Student: The target is a chagasin family peptidase inhibitor (I42) from Caballeronia: MRSTFLLACVPLALLACSTQSNPTMNAIRTITEADRGAVVEMRTGERLAVCLNENPSTGFRWALDGEARLFDIEDNRYTAASANLGSGGQTCWFLRAKGVGQEAIAFKLWRHWEGDKSIAKRFEFTASVAPSN

The starting binder is a nanobody, numbered sequentially like the target: QVQLVESGGGSVQAGGSLRLSCAASGVTDRIEGMGWFRQAPGKQREFVAAIIALGGSTYYADSVKGRFTITRDNAKNTMYLQMDSLKPEDTAVYYCNAYVQLPNGRFRNYWGQGTQVTVSS

Predicted structure:
Amino acid sequence: MRSTFLLACVPLALLACSTQSNPTMNAIRTITEADRGAVVEMRTGERLAVCLNENPSTGFRWALDGEARLFDIEDNRYTAASANLGSGGQTCWFLRAKGVGQEAIAFKLWRHWEGDKSIAKRFEFTASVAPSN
Amino acid sequence: QVQLVESGGGSVQAGGSLRLSCAASGVTDRIEGMGWFRQAPGKQREFVAAIIALGGSTYYADSVKGRFTITRDNAKNTMYLQMDSLKPEDTAVYYCNAYVQLPNGRFRNYWGQGTQVTVSS
């Protein structure tokens, strides 16, 4: 009984576990520019990534425009599209729903030192958040 | 809490030079950019120069382009404004600014208390 499972049971189970070690890639729903104006249905406690294209070397950065009252903003990360400086990339906003309701979540692409007149692009979606089960 | 302290202001004759410094302390978050603004008596605060953290690109108001240079020493969290060929119209209180991303992802502006620059004819 012991010798029969020594090779087959232990190695395969460990390999399967290690291949699924990145739950963030598999679990988080991602909103992109293609989802402009969408209604996103979610429950409290659920996470959402909002990923938008930008080139920070131009001074333009995406920022939240207004409130995200129903959400905690957990992180904002930029990933360059290449190693070349100034090539642009994608910024992702990681949100967790904390409140029940419906809310428009809006972003602006601007140079903050030039103020609202510098807004080059806008992005928004509507979150519809229900209680968690 | 970010705190900004300006130094290097003073009085100089037209055509002269000054170098302003802005030391940032209490930085527990990511500084996305730093800059200088100025306010002359009876006028609105206006943009002078900015430097962004990613890539280090710089931006200048048209009125100072070619005369002022903004630089940053990341190791010291200190920003500098070299002001050359100064004119009487550069007379103002100069304010350091930092645009900081907080742990919750939101952005916030922090301001120094200002340093006086006076350029006499």

How does it sit?

Tutor: The structures and binding effects here are computed estimates, not measurements. Binder F37, F47, A50, I52 and Y59 gather around target W113, and CDR2 also meets target P56 to G59. Binder E32 forms a salt bridge with target R61. In CDR3, Y99 rests on target H112, Q101 hydrogen-bonds to target N76, and F107 contacts target A63 and W93.

Student: Each round changes the parent, the best design so far. G105 in CDR3 grazes target I73 and W93. Does G105N leave binding better or worse?

Tutor: Far worse, by prediction, with no reliable placement of the binder. A small polar amide may suit those hydrophobic neighbours poorly.

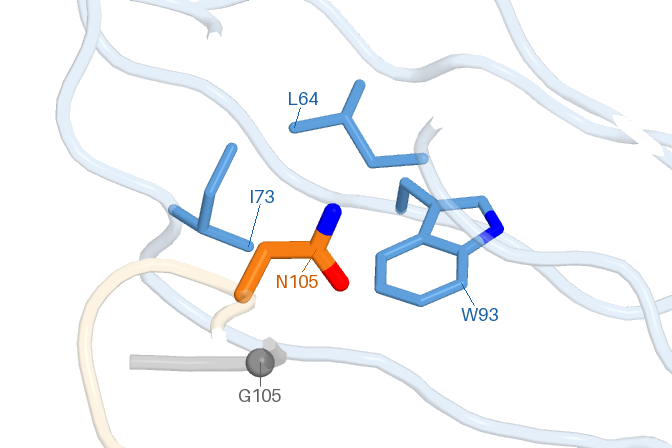
G105N beside target L64, I73 and W93, with the old side chain gray, the new one orange and target residues blue. Dashes in these pictures mark polar contacts in a single prediction; the description keeps to bonds found in a majority of the models.

Student: R30 in CDR1 hydrogen-bonds to the backbone of target N76. Would R30G+G105D be worth keeping?

Tutor: No, predicted binding falls steeply and the pose becomes uncertain. Losing that bond could matter, as could putting an acid near target I73 and W93.

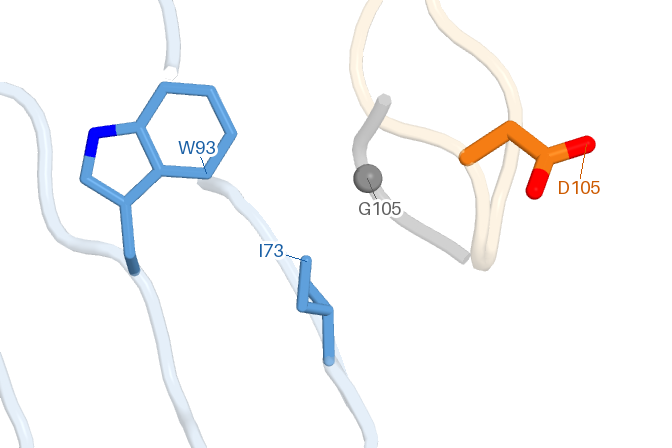
G105D with target I73 and W93.

Student: Y59 in CDR2 hydrogen-bonds to the target backbone from S57 to G59 and lies against T58, G59, R111 and W113. With Y99 on target H112, what does Y59W+Y99D do to complex formation?

Tutor: It is predicted to be strongly disfavoured, and no dependable pose emerges. Both tyrosines go at once, so neither can be singled out.

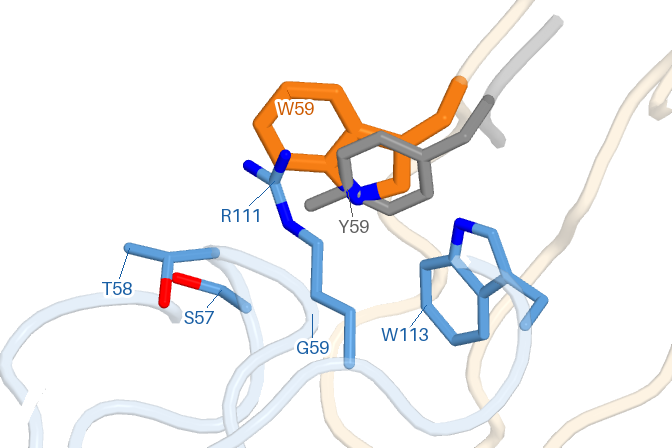
Y59W with target S57, T58, G59, R111 and W113.

Student: Is Y99L alone, at that H112 contact, better or worse?

Tutor: Far worse in the prediction, without a settled pose. Leucine is hydrophobic but lacks a flat ring, which the target histidine may favour.

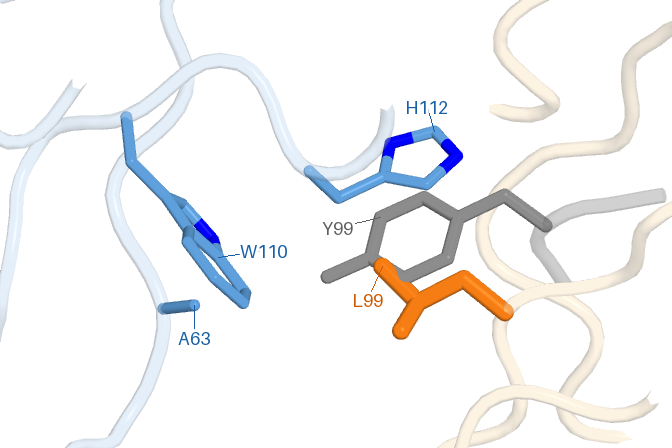
Y99L with target A63, W110 and H112.

Student: Would Y99A, at the same spot, be worth adopting?

Tutor: No, expected binding drops sharply, and the placement is again unreliable. A methyl group probably cannot reach target H112.

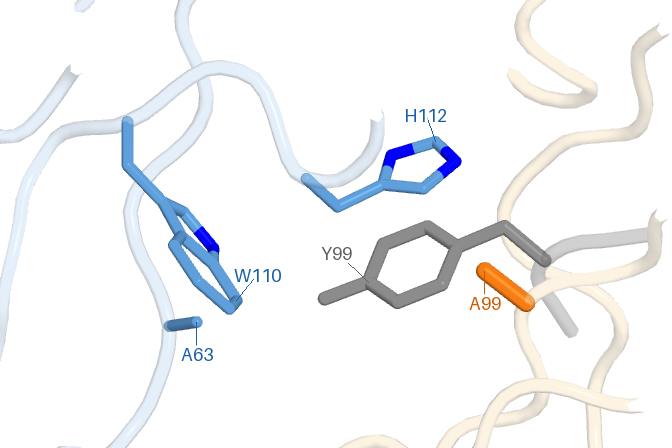
Y99A with target A63, W110 and H112.

Student: N109 in CDR3 just brushes target H112. How does N109Q affect complex formation?

Tutor: It is predicted to be disfavoured. Glutamine finds no lasting contact, and binder R30 and Q101 lose their hydrogen bonds to target N76. Perhaps the loop shifts.

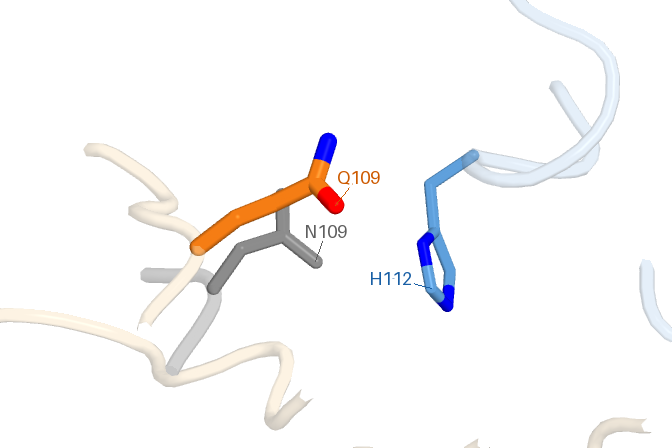
N109Q with target H112.

Student: Binder S57 in CDR2 hydrogen-bonds to the backbone of target S57, and Y99 meets target H112. Is S57Y+Y99R better or worse?

Tutor: Worse, as modelled. The new tyrosine leans on target P56 and S57, and arginine keeps the H112 contact, perhaps through its flat tip. Binder Y59 gains a backbone bond to target P56 but loses R111, while binder I52 leaves target W113.

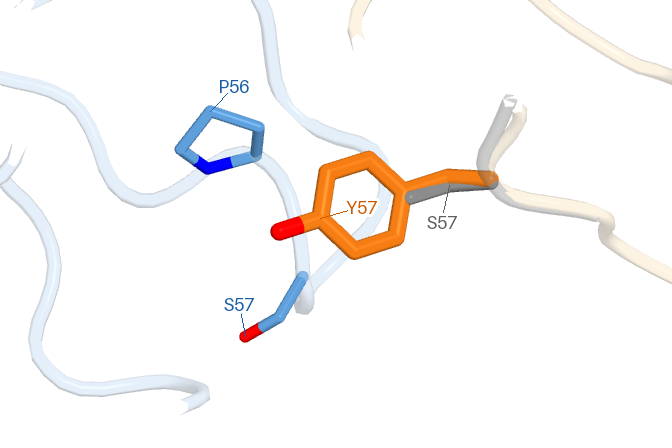
S57Y with target P56 and S57, the old binder laid onto the new pose.

Student: V100 in CDR3 has no lasting target contact, and G105 skims target I73 and W93. Is V100I+G105F worth keeping?

Tutor: Yes, predicted binding improves, and this becomes the parent. F105 lies across target I73, E74 and D75, while I100 stays clear and binder R30 loses its backbone bond. The ring's added contact surface is a plausible cause, though the changes are not separated.

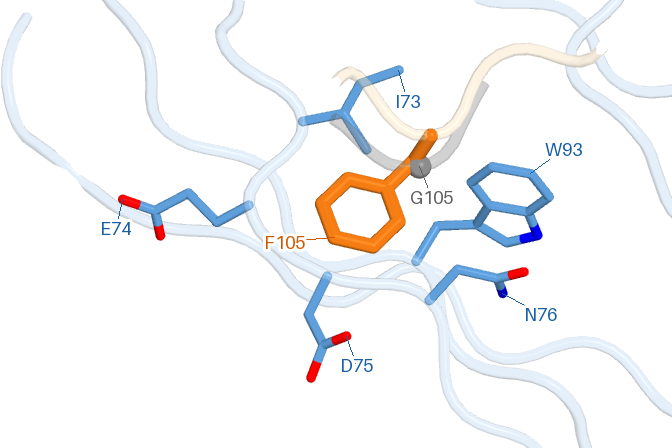
G105F with target I73, E74, D75, N76 and W93.

Student: On this parent, Y99 still rests on target H112. What does Y99N do to complex formation?

Tutor: It is predicted to be heavily disfavoured, with no trustworthy pose. A short polar group apparently cannot replace the ring.

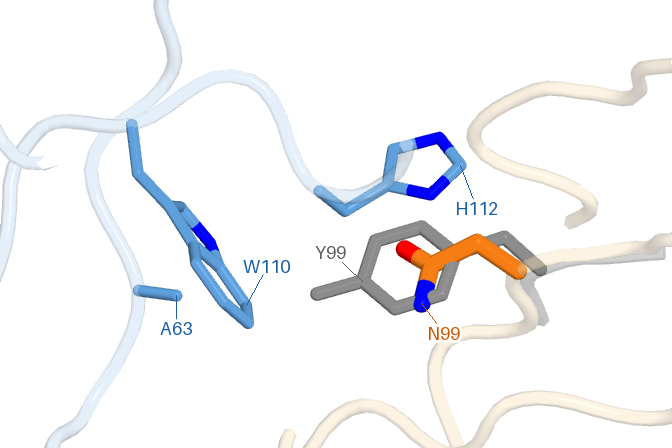
Y99N with target A63, W110 and H112.

Student: And is Y99W, facing that same histidine, better or worse?

Tutor: Worse, by prediction. Tryptophan keeps target H112 and adds W110, while binder I52 picks up target S57 and G59. Those gains do not explain the decline, though the larger ring may fit less comfortably.

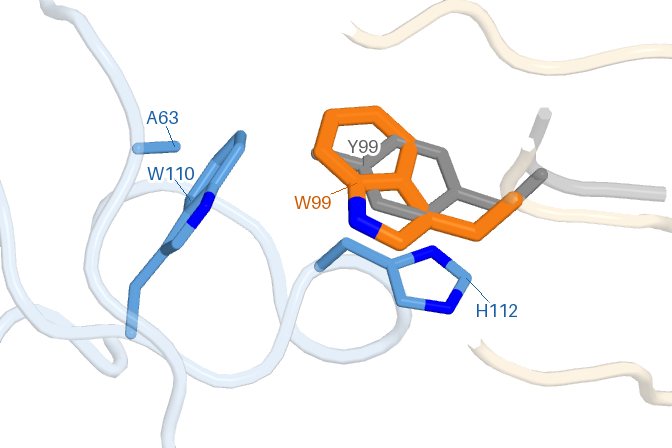
Y99W with target A63, W110 and H112.

Student: Y59 bonds to the backbone of target S57 and G59, and F105 covers target I73 to D75. Should Y59L+F105I be kept?

Tutor: No, computed binding declines greatly and the pose is unresolved. Two aromatic rings and a hydroxyl disappear together, and any of them could matter.

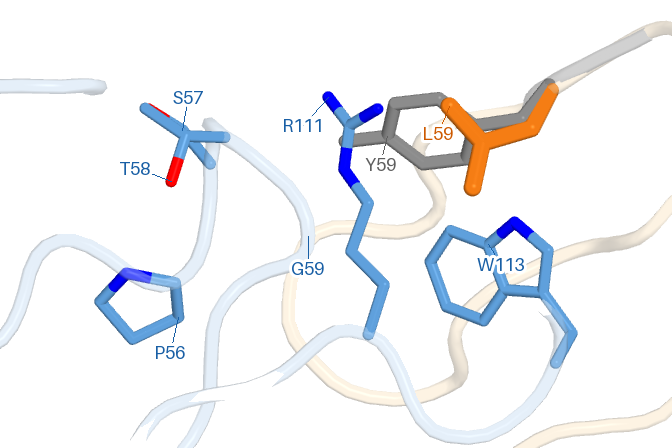
Y59L with target P56 to G59, R111 and W113, the variant laid onto the earlier design's pose.

Student: I52 in CDR2 touches target W113, and N109 grazes target H112. How does I52T+N109S affect complex formation?

Tutor: It is predicted to be about unaffected, so the parent stays. Threonine, branched like isoleucine, still meets W113, and serine makes no regular contact. Both seem tolerable, unless their effects cancel.

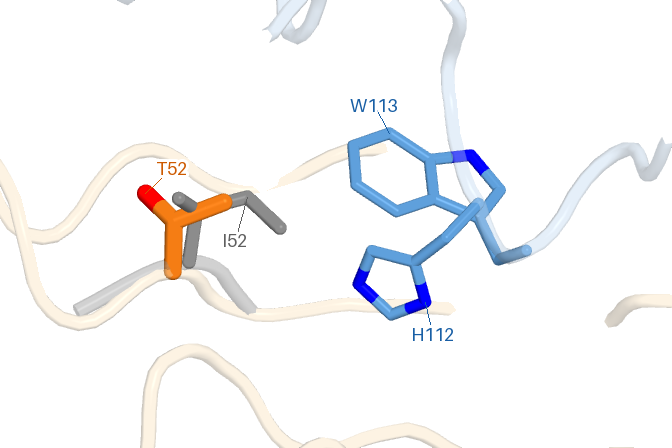
I52T with target H112 and W113.

Student: With F105 on target I73 to D75 and N109 near target H112, is F105P+N109M better or worse?

Tutor: Predicted to be worse. Proline contacts target I73 and W93, methionine reaches H112, binder R30 bonds to target N76, and binder L54 meets target R61. Losing the ring's coverage or stiffening the loop may outweigh these gains.

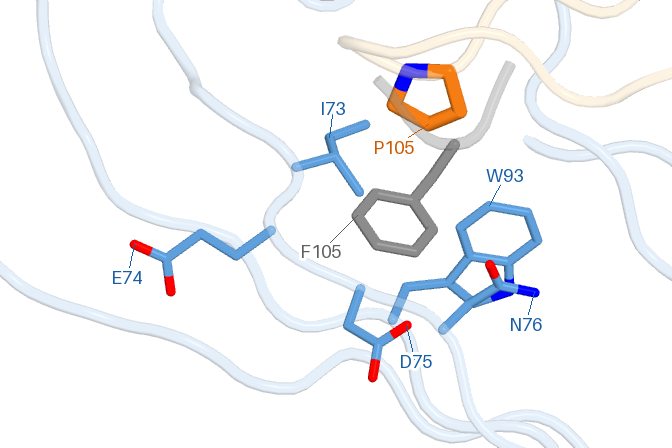
F105P with target I73 to N76 and W93.

Student: Binder S57 lightly touches target S57, while Y59 holds the target backbone and lies against R111 and W113. Is S57L+Y59R worth adopting?

Tutor: No, modelled binding declines. Leucine only skims target P56 and S57. Arginine bonds to the backbone of target S57 and T58 and keeps W113, but brings positive charge near R111, where repulsion may contribute.

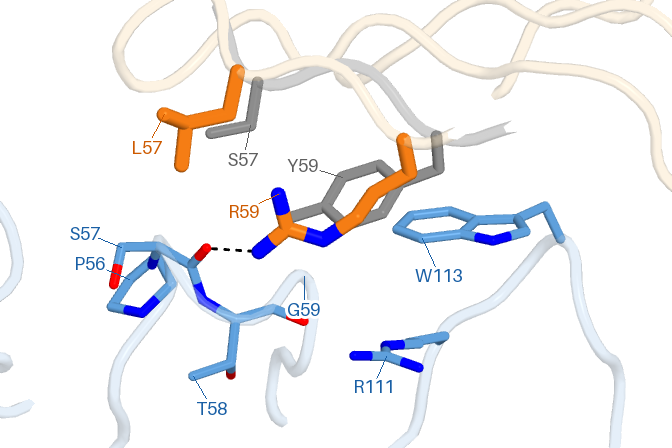
S57L+Y59R with target P56 to G59, R111 and W113.

Student: G55 in CDR2 has no persistent target contact. What does G55V do to complex formation?

Tutor: It is predicted to be favoured, giving a new parent. Valine settles against target P56, probably adding hydrophobic contact with the proline ring where glycine offered none.

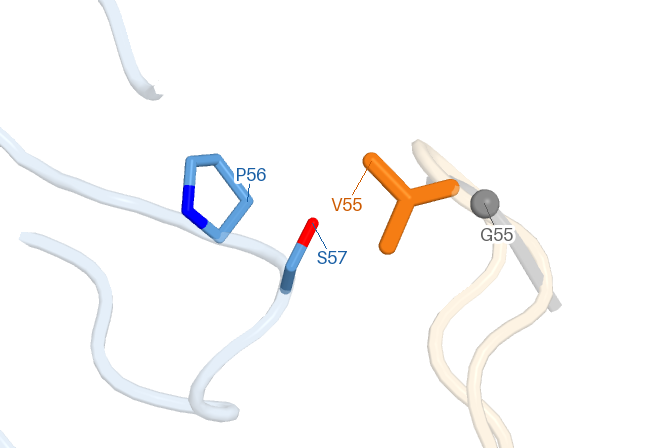
G55V with target P56 and S57.

Student: Binder S57 now brushes target P56 and S57. Is S57N better or worse?

Tutor: Worse, in the prediction. Asparagine contacts target S57 and hydrogen-bonds to its backbone, so the contacts leave the loss unexplained.

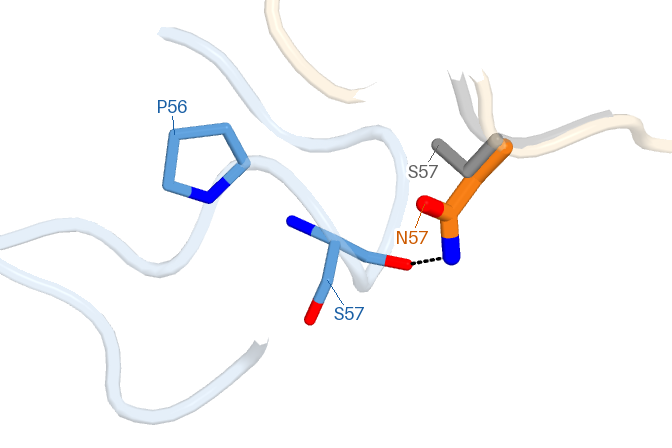
S57N with target P56 and S57.

Student: G33 in CDR1 makes no regular contact, and I52 touches target W113. Would G33S+I52T be worth keeping?

Tutor: Yes, expected binding improves, and this is the new parent. S33 hydrogen-bonds to target H112 and T52 retains W113, though binder F107 loses target A63. I52T appeared earlier in a neutral pair, which hints that the serine helps without proving it.

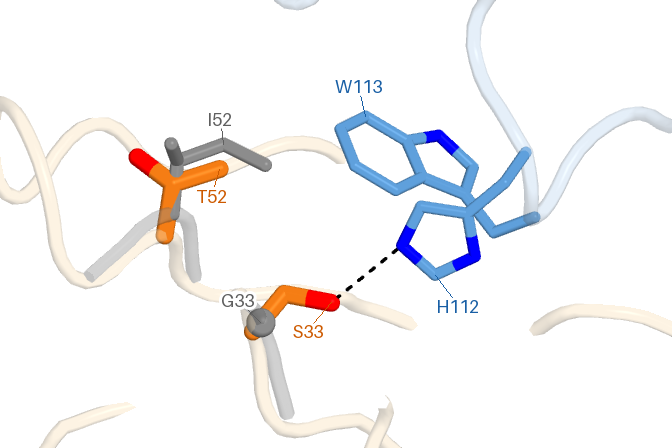
G33S+I52T with target H112 and W113.

Student: Y59 keeps its target backbone bonds, and F105 spans target I73 to N76. How does Y59I+F105W affect complex formation?

Tutor: It is predicted to be disfavoured. Isoleucine touches target T58, G59 and W113 but loses the bonds and R111. Tryptophan bonds to the backbone of target I73 and reaches W93. Binder V55 and S57 gain contacts, while Q101 and R106 lose bonds to target N76 and G66. The lost hydrogen bonds may be the cost, from either change.

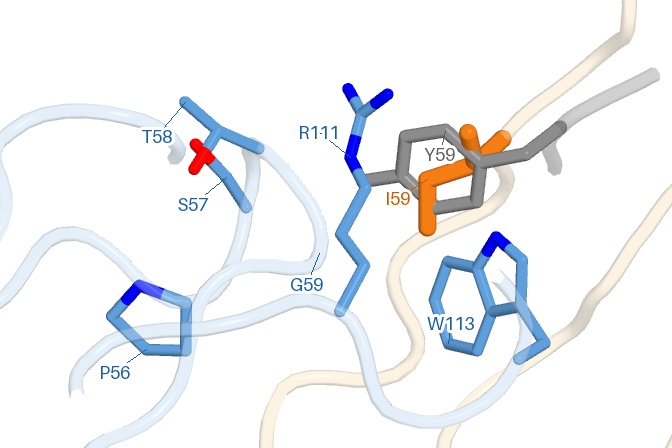
Y59I with target P56 to G59, R111 and W113.

Student: Which design comes out best?

Tutor: The one carrying G33S+I52T+G55V+V100I+G105F. It is predicted to bind far better than the start, with a confidently modelled interface: QVQLVESGGGSVQAGGSLRLSCAASGVTDRIESMGWFRQAPGKQREFVAAITALVGSTYYADSVKGRFTITRDNAKNTMYLQMDSLKPEDTAVYYCNAYIQLPNFRFRNYWGQGTQVTVSS

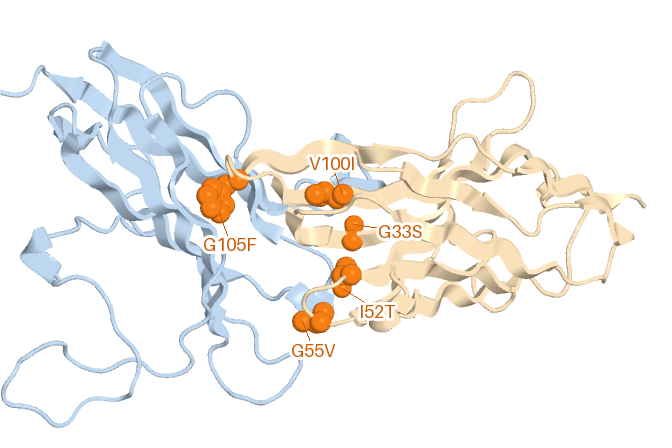
The final complex, with the target pale blue, the binder pale orange and side chains that differ from the start as orange spheres.

Student: So what does this target want from a binder?

Tutor: The predictions favour enclosing target W113 with binder F37, F47, A50, T52 and Y59, with that tyrosine also bonding to the target backbone. Target H112 suits a tyrosine at binder position 99 and a small hydrogen-bonding serine at 33. Target P56 takes the hydrophobic L54 and V55, and target I73 to N76 takes a phenylalanine at 105. Binder E32, Q101 and R106 add polar links to target R61, N76 and the G66 backbone.

They argue against replacing Y99, especially with smaller residues, and against small polar groups at 105. Every variant altering binder Y59 or S57 also fares worse, though mostly in pairs. Extra contacts alone do not ensure better predicted binding.